# Designing a nanobody against a short subunit dehydrogenase

Target, a short subunit dehydrogenase: MLPLIWRSAGGRIVNVSSTMGSLADQKDVQSQYYSMVVPAYQASKAAVNSITIGLAKMLAGTTVKVTSVCPGHVQTDLAPGNRVQAPLTADEAAAVVLRAATLPDDAESGTFIDAAGPVRW

Starting nanobody binder, numbered sequentially along the chain: QVQLQESGGGLVQAGGSLRLSCAASGRTFSLDIMGWFRKAPGKEREFVAAILLSSSKEYYADSVKGRFAFSRDNAKNTVYLQMNSLKPEDTAVYYCVAIEVFIYSYYFISAIAYWGQGTQVTVSS

Co-folded model of the target and the binder:
């Protein structure tokens, strides 16, 4: 299934990340996330972001869009050990997919977004 | 392969109502989400409403909450968007979208979006 999606004109790859994985926000004293120190969780989400960038480069020249999405402040970001291992609910999957799956065909690939729009890496 | 047929657009005076419909055909058992986006001249395409087909959970853009409502006819694989209290700002081409979702793991999801051709809604003052 994954190879078919990579060849589809309307295919979208959605990687579930978090703003807590933003390296820029981790270093920025003005960020609301500056004081949050949850290293294993933050590192895992930064790794997801790296995968997004790598996949977008591998798929350059296609219409496939690869996006890291932060689902917001919902529980998956608040309890790293517990929530990192929990499967996505239908509501969480729908919210994440709606934003990324409906990007226009001319949109930039290899991006990181949340409900408000672009998030810094 | 999924095909979407929209209908129900037209011209209406402010304060009026329209009901859009979107009939899906083809491999519809694989669909997870149906919804509506709109594109006004000079604006980016924006989200209007969506329904998660498995749970019937509905999502609405803030600009349409309380005025627009979903309904559906499962036997016909059709969703409807009832648009009430229409404003000139609602003038746009409305596109139906259907989304097939593939969940590979907690971290990795993919999707295919199928789009209709659009139906014009014009709200005169």
């Amino acid at each position: 299934m994954l190879p078919l999606i990579w060849r589809s004109a309307g295919g979208r790859i959605v990687n579930v990340s978090s703003t807590m994985g933003s390296l820029a926000d981790q270093k920025d004293v003005q960020s609301q996330y500056y004081s949050m120190v949850v290293p294993a969780y933050q590192a895992s989400k930064a790794a997801v972001n790296s995968i997004t960038i790598g996949l977008a480069k591998m798929l350059a020249g296609t219409t496939v869009k690869v996006t890291s999405v932060c689902p917001g402040h919902v529980q998956t970001d608040l309890a790293p050990g517990n929530r990192v291992q929990a499967p996505l609910t239908a509501d969480e999957a729908a919210a994440v997919v709606l934003r990324a799956a409906t990007l226009p065909d001319d949109a930039e690939s290899g991006t990181f977004i949340d409900a408000a729009g672009p998030v810094r890496w | 392969q999924v095909q979407l047929q929209e209908s129900g657009g037209g011209l209406v005076q402010a304060g009026g109502s329209l009901r859009l419909s979107c009939a899906a055909s083809g491999r519809t058992f694989s669909l997870d989400i149906m919804g509506w986006f709109r594109k006004a001249p000079g604006k980016e395409r924006e989200f209007v409403a969506a329904i998660l087909l498995s749970s019937s959970k509905e999502y609405y853009a803030d600009s349409v909450k309380g005025r627009f409502a979903f309904s559906r006819d499962n036997a016909k694989n059709t969703v409807y968007l009832q648009m009430n209290s229409l404003k000139p700002e609602d003038t746009a081409v409305y596109y139906c979208v259907a989304i097939e979702v593939f969940i590979y793991s907690y971290y990795f999801i993919s999707a295919i979006a199928y789009w209709g051709q659009g139906t014009q809604v014009t709200v005169s003052s």

All structures and outcomes here are model predictions, not experimental measurements.

## Trial 1

Q: Binder Ile99 rests against target Ala101, and binder Tyr106 against target Val84 and Leu88. True or false: Ile99Pro with Tyr106Phe would outperform the starting design?

A: False, it is predicted to underperform badly, so the start remains the running best. No reliable binding geometry emerges. Proline may distort the base of the CDR3 loop, but neither substitution is tested alone.

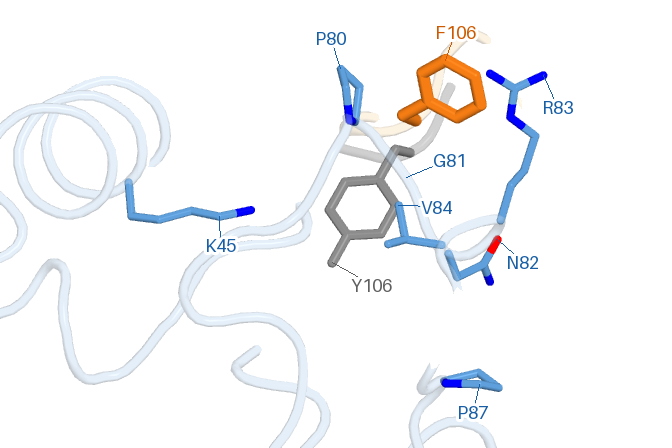
Tyr106Phe, with the old side chain gray, the new one orange, and target residues including Lys45, Val84 and Pro87 blue. The close-ups each come from a single predicted structure, whose polar contacts are dashed; the discussion ignores those that don't recur across predictions.

## Trial 2

Q: Binder Tyr104, in CDR3, touches target Leu2. How does Tyr104Val look for binding?

A: Unremarkable, with predicted binding about unchanged, and it is not kept. Valine finds no lasting partner, suggesting that the Leu2 contact matters little.

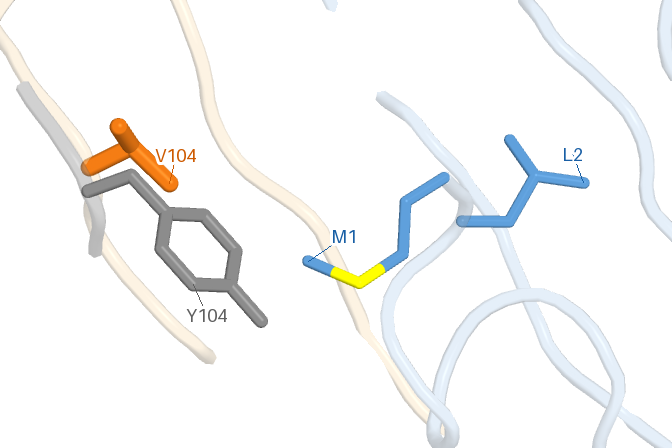
Tyr104Val with target Met1 and Leu2.

## Trial 3

Q: Binder Leu52, in CDR2, meets Ala94 on a target helix. How would you summarise the consequence of Leu52Ile?

A: Essentially unaltered predicted binding, so leucine stays. Isoleucine reaches target Ala90 and Asp91 as well as Ala94. Contacts elsewhere come and go, perhaps cancelling out.

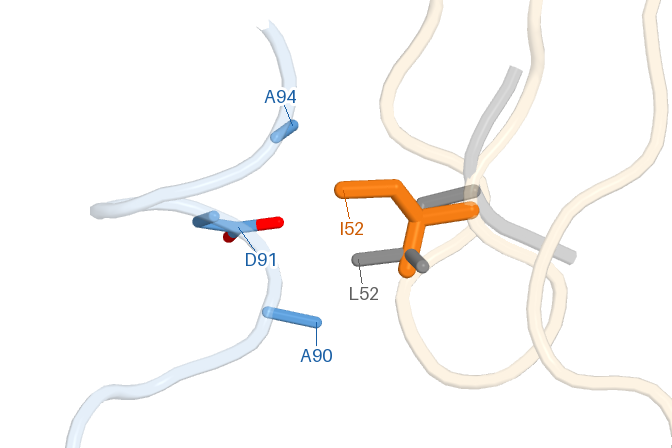
Leu52Ile with target Ala90, Asp91 and Ala94.

## Trial 4

Q: Binder Tyr107 pairs its backbone with target Val16 and touches Lys45 and Val48. Binder Phe108 meets target Asn15 and Ile51, while binder Ala113 grazes target Gly10 and Ala101. What would you expect from Tyr107Phe, Phe108His and Ala113Trp together?

A: Weaker predicted binding, and all are discarded. The complex is too uncertain for contacts to explain why.

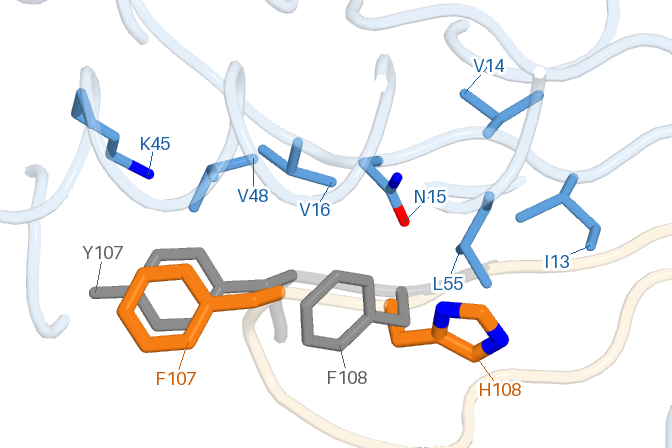
Tyr107Phe and Phe108His with target Asn15, Val16, Lys45 and Val48.

## Trial 5

Q: Binder Tyr104 touches target Leu2, and binder Tyr107 holds target Val16, Lys45 and Val48. Does Tyr104Val with Tyr107Asn leave affinity intact?

A: Yes, predicted affinity is about the same, and the running best stands. Val104 loses contact, but Asn107 keeps the backbone pairing and the Val48 contact, and hydrogen-bonds to Lys45. A ring seems optional here.

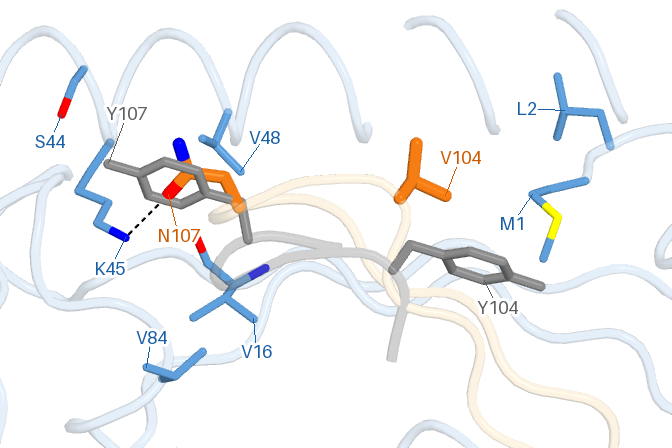
Tyr107Asn and Tyr104Val with target Leu2, Val16, Lys45 and Val48.

## Trial 6

Q: Tyr104Phe removes the hydroxyl from the binder ring beside target Leu2. True or false: it would outperform the running best?

A: False, the two roughly tie in prediction, and tyrosine stays. Phenylalanine makes no persistent contact, again suggesting a tolerant position.

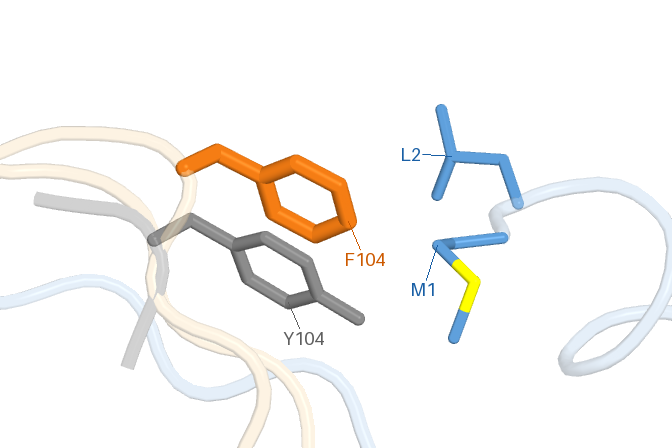
Tyr104Phe with target Met1 and Leu2.

## Trial 7

Q: Binder Ile109, in CDR3, pairs its backbone with target Val14 and leans on target Leu88 and Val97. How does Ile109Leu look?

A: Promising: predicted binding improves, making this the running best. Leucine keeps the backbone bond but now nestles against Val14 and Val16. Moving the side-chain branch outward probably fits this hydrophobic strand better.

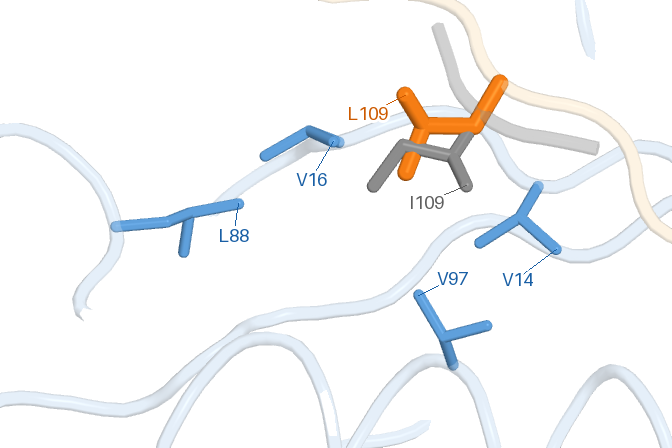
Ile109Leu with target Val14, Val16, Leu88 and Val97.

## Trial 8

Q: Binder Ile33, in CDR1, brushes target Leu98, and binder Leu109 lies against target Val14 and Val16. In brief, what follows from Ile33Leu with Leu109Lys?

A: Reduced predicted binding, so neither is kept. Leu33 still only brushes Leu98, but the binder shifts, and Lys109 takes over the backbone bond to Val16 from binder Tyr107. A charge in a hydrophobic site is the likelier cause, though it is not isolated.

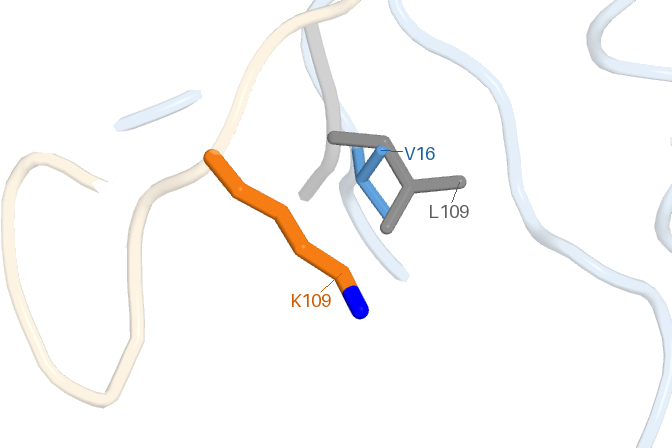
Leu109Lys with target Val16, the old binder laid onto the new pose.

## Trial 9

Q: Binder Tyr107, Phe108 and Leu109 run along the target strand from Val14 to Val16. What would you expect of Tyr107His, Phe108Tyr and Leu109Ala?

A: Much weaker predicted binding, and the set is dropped. The binder cannot be placed with confidence. Shrinking the leucine while making its neighbour more polar may undermine packing.

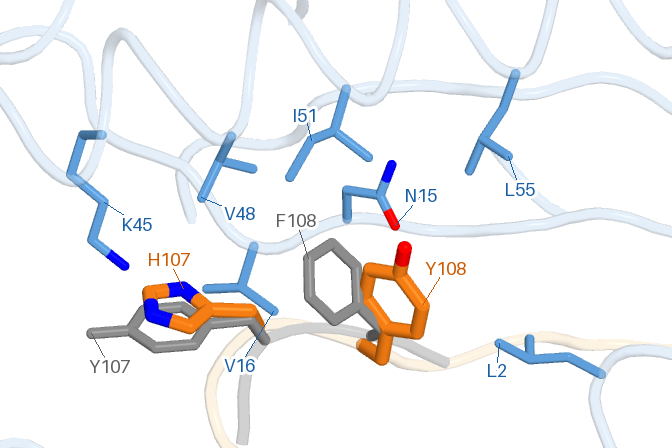
Tyr107His and Phe108Tyr with target Asn15, Val16, Val48 and Ile51.

## Trial 10

Q: The binder's own Val97 skims target Thr102, its Tyr104 now lacks a steady partner, and its Phe108 meets target Asn15, Val48 and Ile51. Do Val97Ser, Tyr104Phe and Phe108His leave affinity intact?

A: No, predicted affinity drops sharply, and none is retained. No dependable arrangement appears. Tyr104Phe is neutral in trial 6, which casts suspicion on the other two.

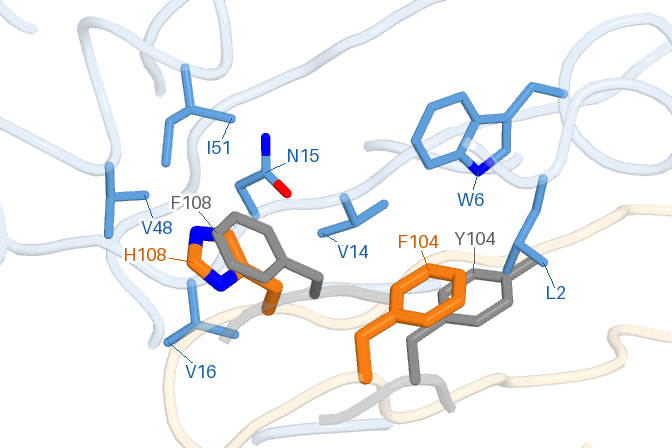
Phe108His and Tyr104Phe with target Leu2, Asn15, Val48 and Ile51.

## Trial 11

Q: Binder Tyr104 has no firm contact, Tyr106 grazes target Val16, Lys45, Ala86 and Pro87, and binder Phe108 sits against target Asn15, Val48 and Ile51. True or false: Tyr104Glu, Tyr106Ile and Phe108His would beat the running best?

A: False, the variant is predicted to underperform and is set aside. Glu104 and Ile106 make only glancing contact, and His108 packs against Asn15 alone. Losing the hydrophobic helix contacts may be responsible.

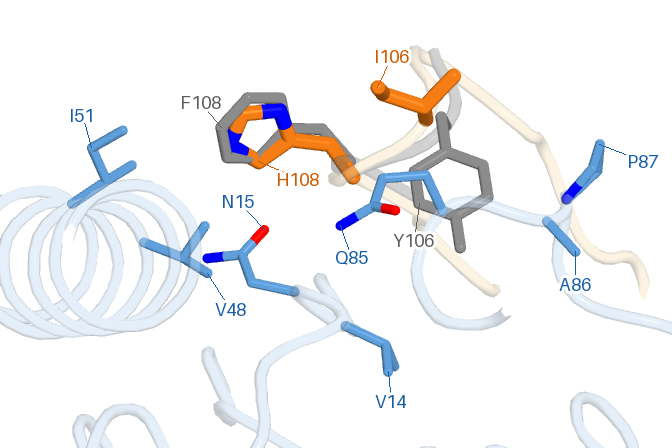
Phe108His and Tyr106Ile with target Asn15, Val48, Ile51 and Pro87.

## Trial 12

Q: Binder Phe108 bridges the target strand at Asn15 and helix at Val48 and Ile51. How does Phe108His look alone?

A: Poor; predicted binding deteriorates, so phenylalanine stays. Histidine merely skims target Val14, Asn15 and Ile51. Its smaller, more polar ring probably fills this site badly, which may also contribute in trials 4, 10 and 11.

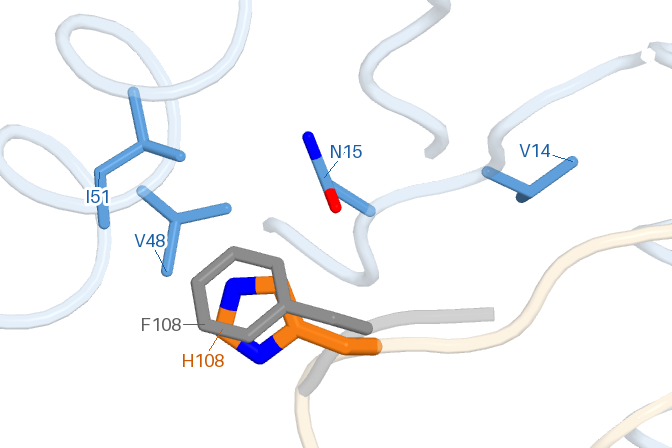
Phe108His with target Val14, Asn15, Val48 and Ile51.

## Trial 13

Q: Binder Ile99 contacts target Leu98 and Ala101. How would you summarise Ile99Val?

A: Practically unaltered predicted binding, and isoleucine is retained. Valine still reaches Ala101, so a smaller hydrophobic residue seems sufficient.

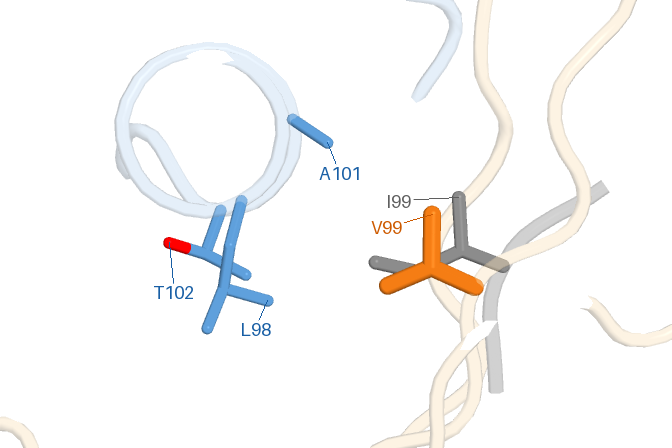
Ile99Val with target Leu98, Ala101 and Thr102.

## Trial 14

Q: Binder Tyr106 lightly touches the target near Pro87, binder Phe108 meets target Asn15, Val48 and Ile51, and binder Ser110 meets target Ile13. What might Tyr106Phe, Phe108Lys and Ser110Asn do to binding?

A: They are predicted to weaken it greatly and are discarded. There is no trustworthy structure to inspect, though lysine plausibly suits the largely nonpolar Phe108 site poorly.

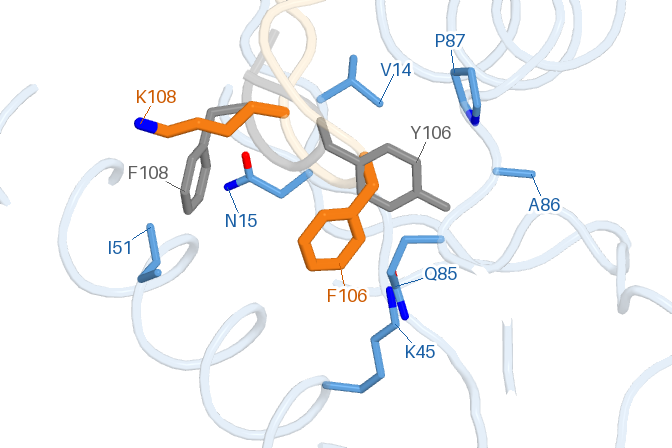
Tyr106Phe and Phe108Lys with target Asn15, Lys45, Ile51 and Pro87.

## Trial 15

Q: Binder Ile99 touches target Leu98 and Ala101, while binder Leu109 and Ser110 cover target Ile13, Val14 and Val16. Do Ile99Phe, Leu109Gln and Ser110Leu leave affinity intact?

A: No, predicted affinity falls steeply, and the running best holds. The binder's placement is unresolved. Polar glutamine at 109 or crowding at 99 could be to blame.

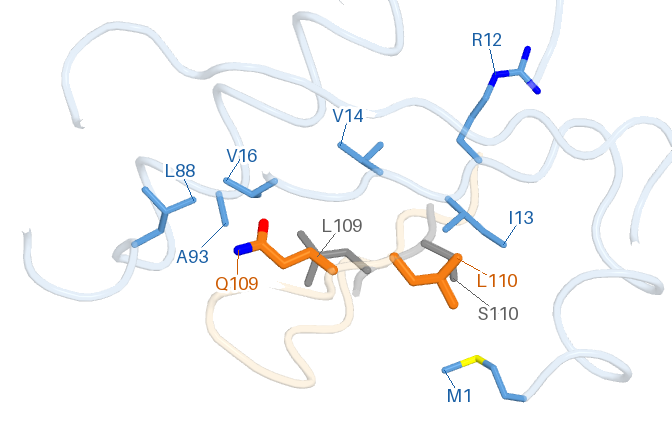
Leu109Gln and Ser110Leu with target Ile13, Val14, Val16 and Leu88.

## Trial 16

Q: Binder Ser110 touches target Ile13, and binder Ala113 just reaches target Gly10 and Ala101. True or false: Ser110Tyr with Ala113Phe would outperform the running best?

A: True, it is predicted to, and it becomes the running best. Tyr110 spreads over target Ile5, Gly11, Arg12 and Ile13, hydrogen-bonding to the Gly11 backbone. Phe113 meets target Arg12, Val97, Ala100 and Ala101, and the binder shifts. The rings probably fill space that the small residues leave empty, though their contributions cannot be separated.

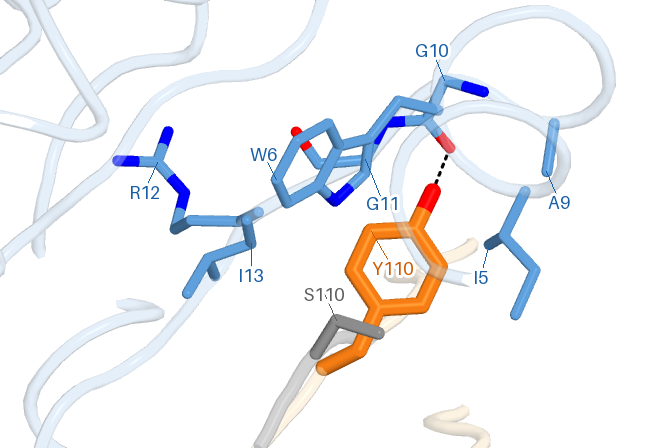
Ser110Tyr with target Ile5, Gly11, Arg12 and Ile13.

## Trial 17

Q: Binder Asp32 in CDR1 and Ser54 in CDR2 have no stable target partners, and binder Tyr106 now rests on target Pro87. How do Asp32Asn, Ser54Arg and Tyr106Glu look?

A: Promising: predicted binding improves, and all three are kept. Asn32 grazes target Ala94, Arg54 grazes target Ala90 and Asp91, and Glu106 lies against target Gln85, making a backbone hydrogen bond. The binder shifts again, and its Ser55 hydrogen-bonds to Asp91. A more positive surface near that aspartate may help, but no substitution is isolated.

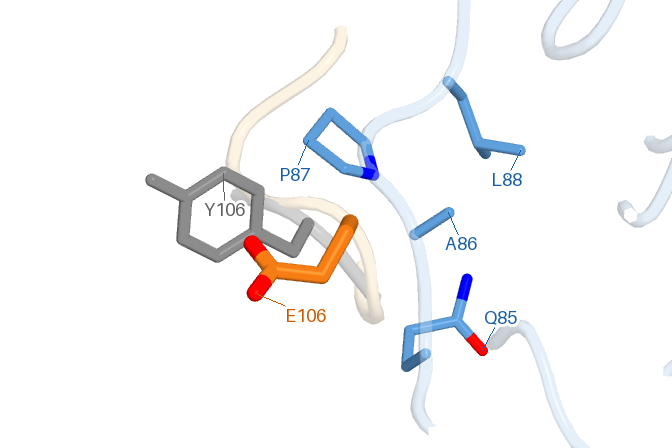
Tyr106Glu with target Gln85, Ala86, Pro87 and Leu88.

## What the predictions favor

The overall best design carries Asp32Asn, Ser54Arg, Tyr106Glu, Ile109Leu, Ser110Tyr and Ala113Phe. It is predicted to bind far better than the start, with moderate confidence in the modelled interface.

Its sequence: QVQLQESGGGLVQAGGSLRLSCAASGRTFSLNIMGWFRKAPGKEREFVAAILLRSSKEYYADSVKGRFAFSRDNAKNTVYLQMNSLKPEDTAVYYCVAIEVFIYSEYFLYAIFYWGQGTQVTVSS

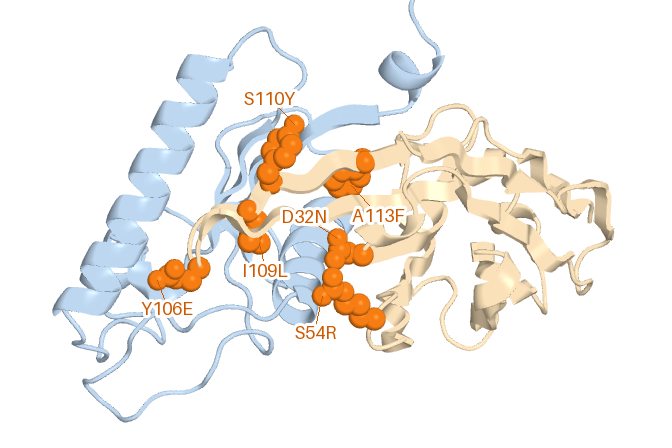
The final complex, target pale blue and binder pale orange, with side chains that differ from the start as orange spheres.

The predictions favor a CDR3 that runs along the target's strand, with binder residues 107, 109, 111 and 113 pairing backbones with target Val16, Val14, Arg12 and Gly10. They prefer phenylalanine at 108, leucine at 109, and tyrosine at 110 together with phenylalanine at 113. Binder Ile33, Phe37, Phe47, Ala50, Leu52 and Tyr59 provide a largely hydrophobic surface for the target helix from Ala94 to Thr102. At the rim, binder Asn32, Arg54 and Glu106 are favored as a group.

Binder position 104 tolerates valine or phenylalanine, 52 isoleucine, 99 valine and 107 asparagine, all without predicted gain. The clearest thing to avoid is histidine at 108. Every other variant with a more polar, charged or much smaller residue at 108 or 109 is also predicted to bind worse, although each carries additional substitutions.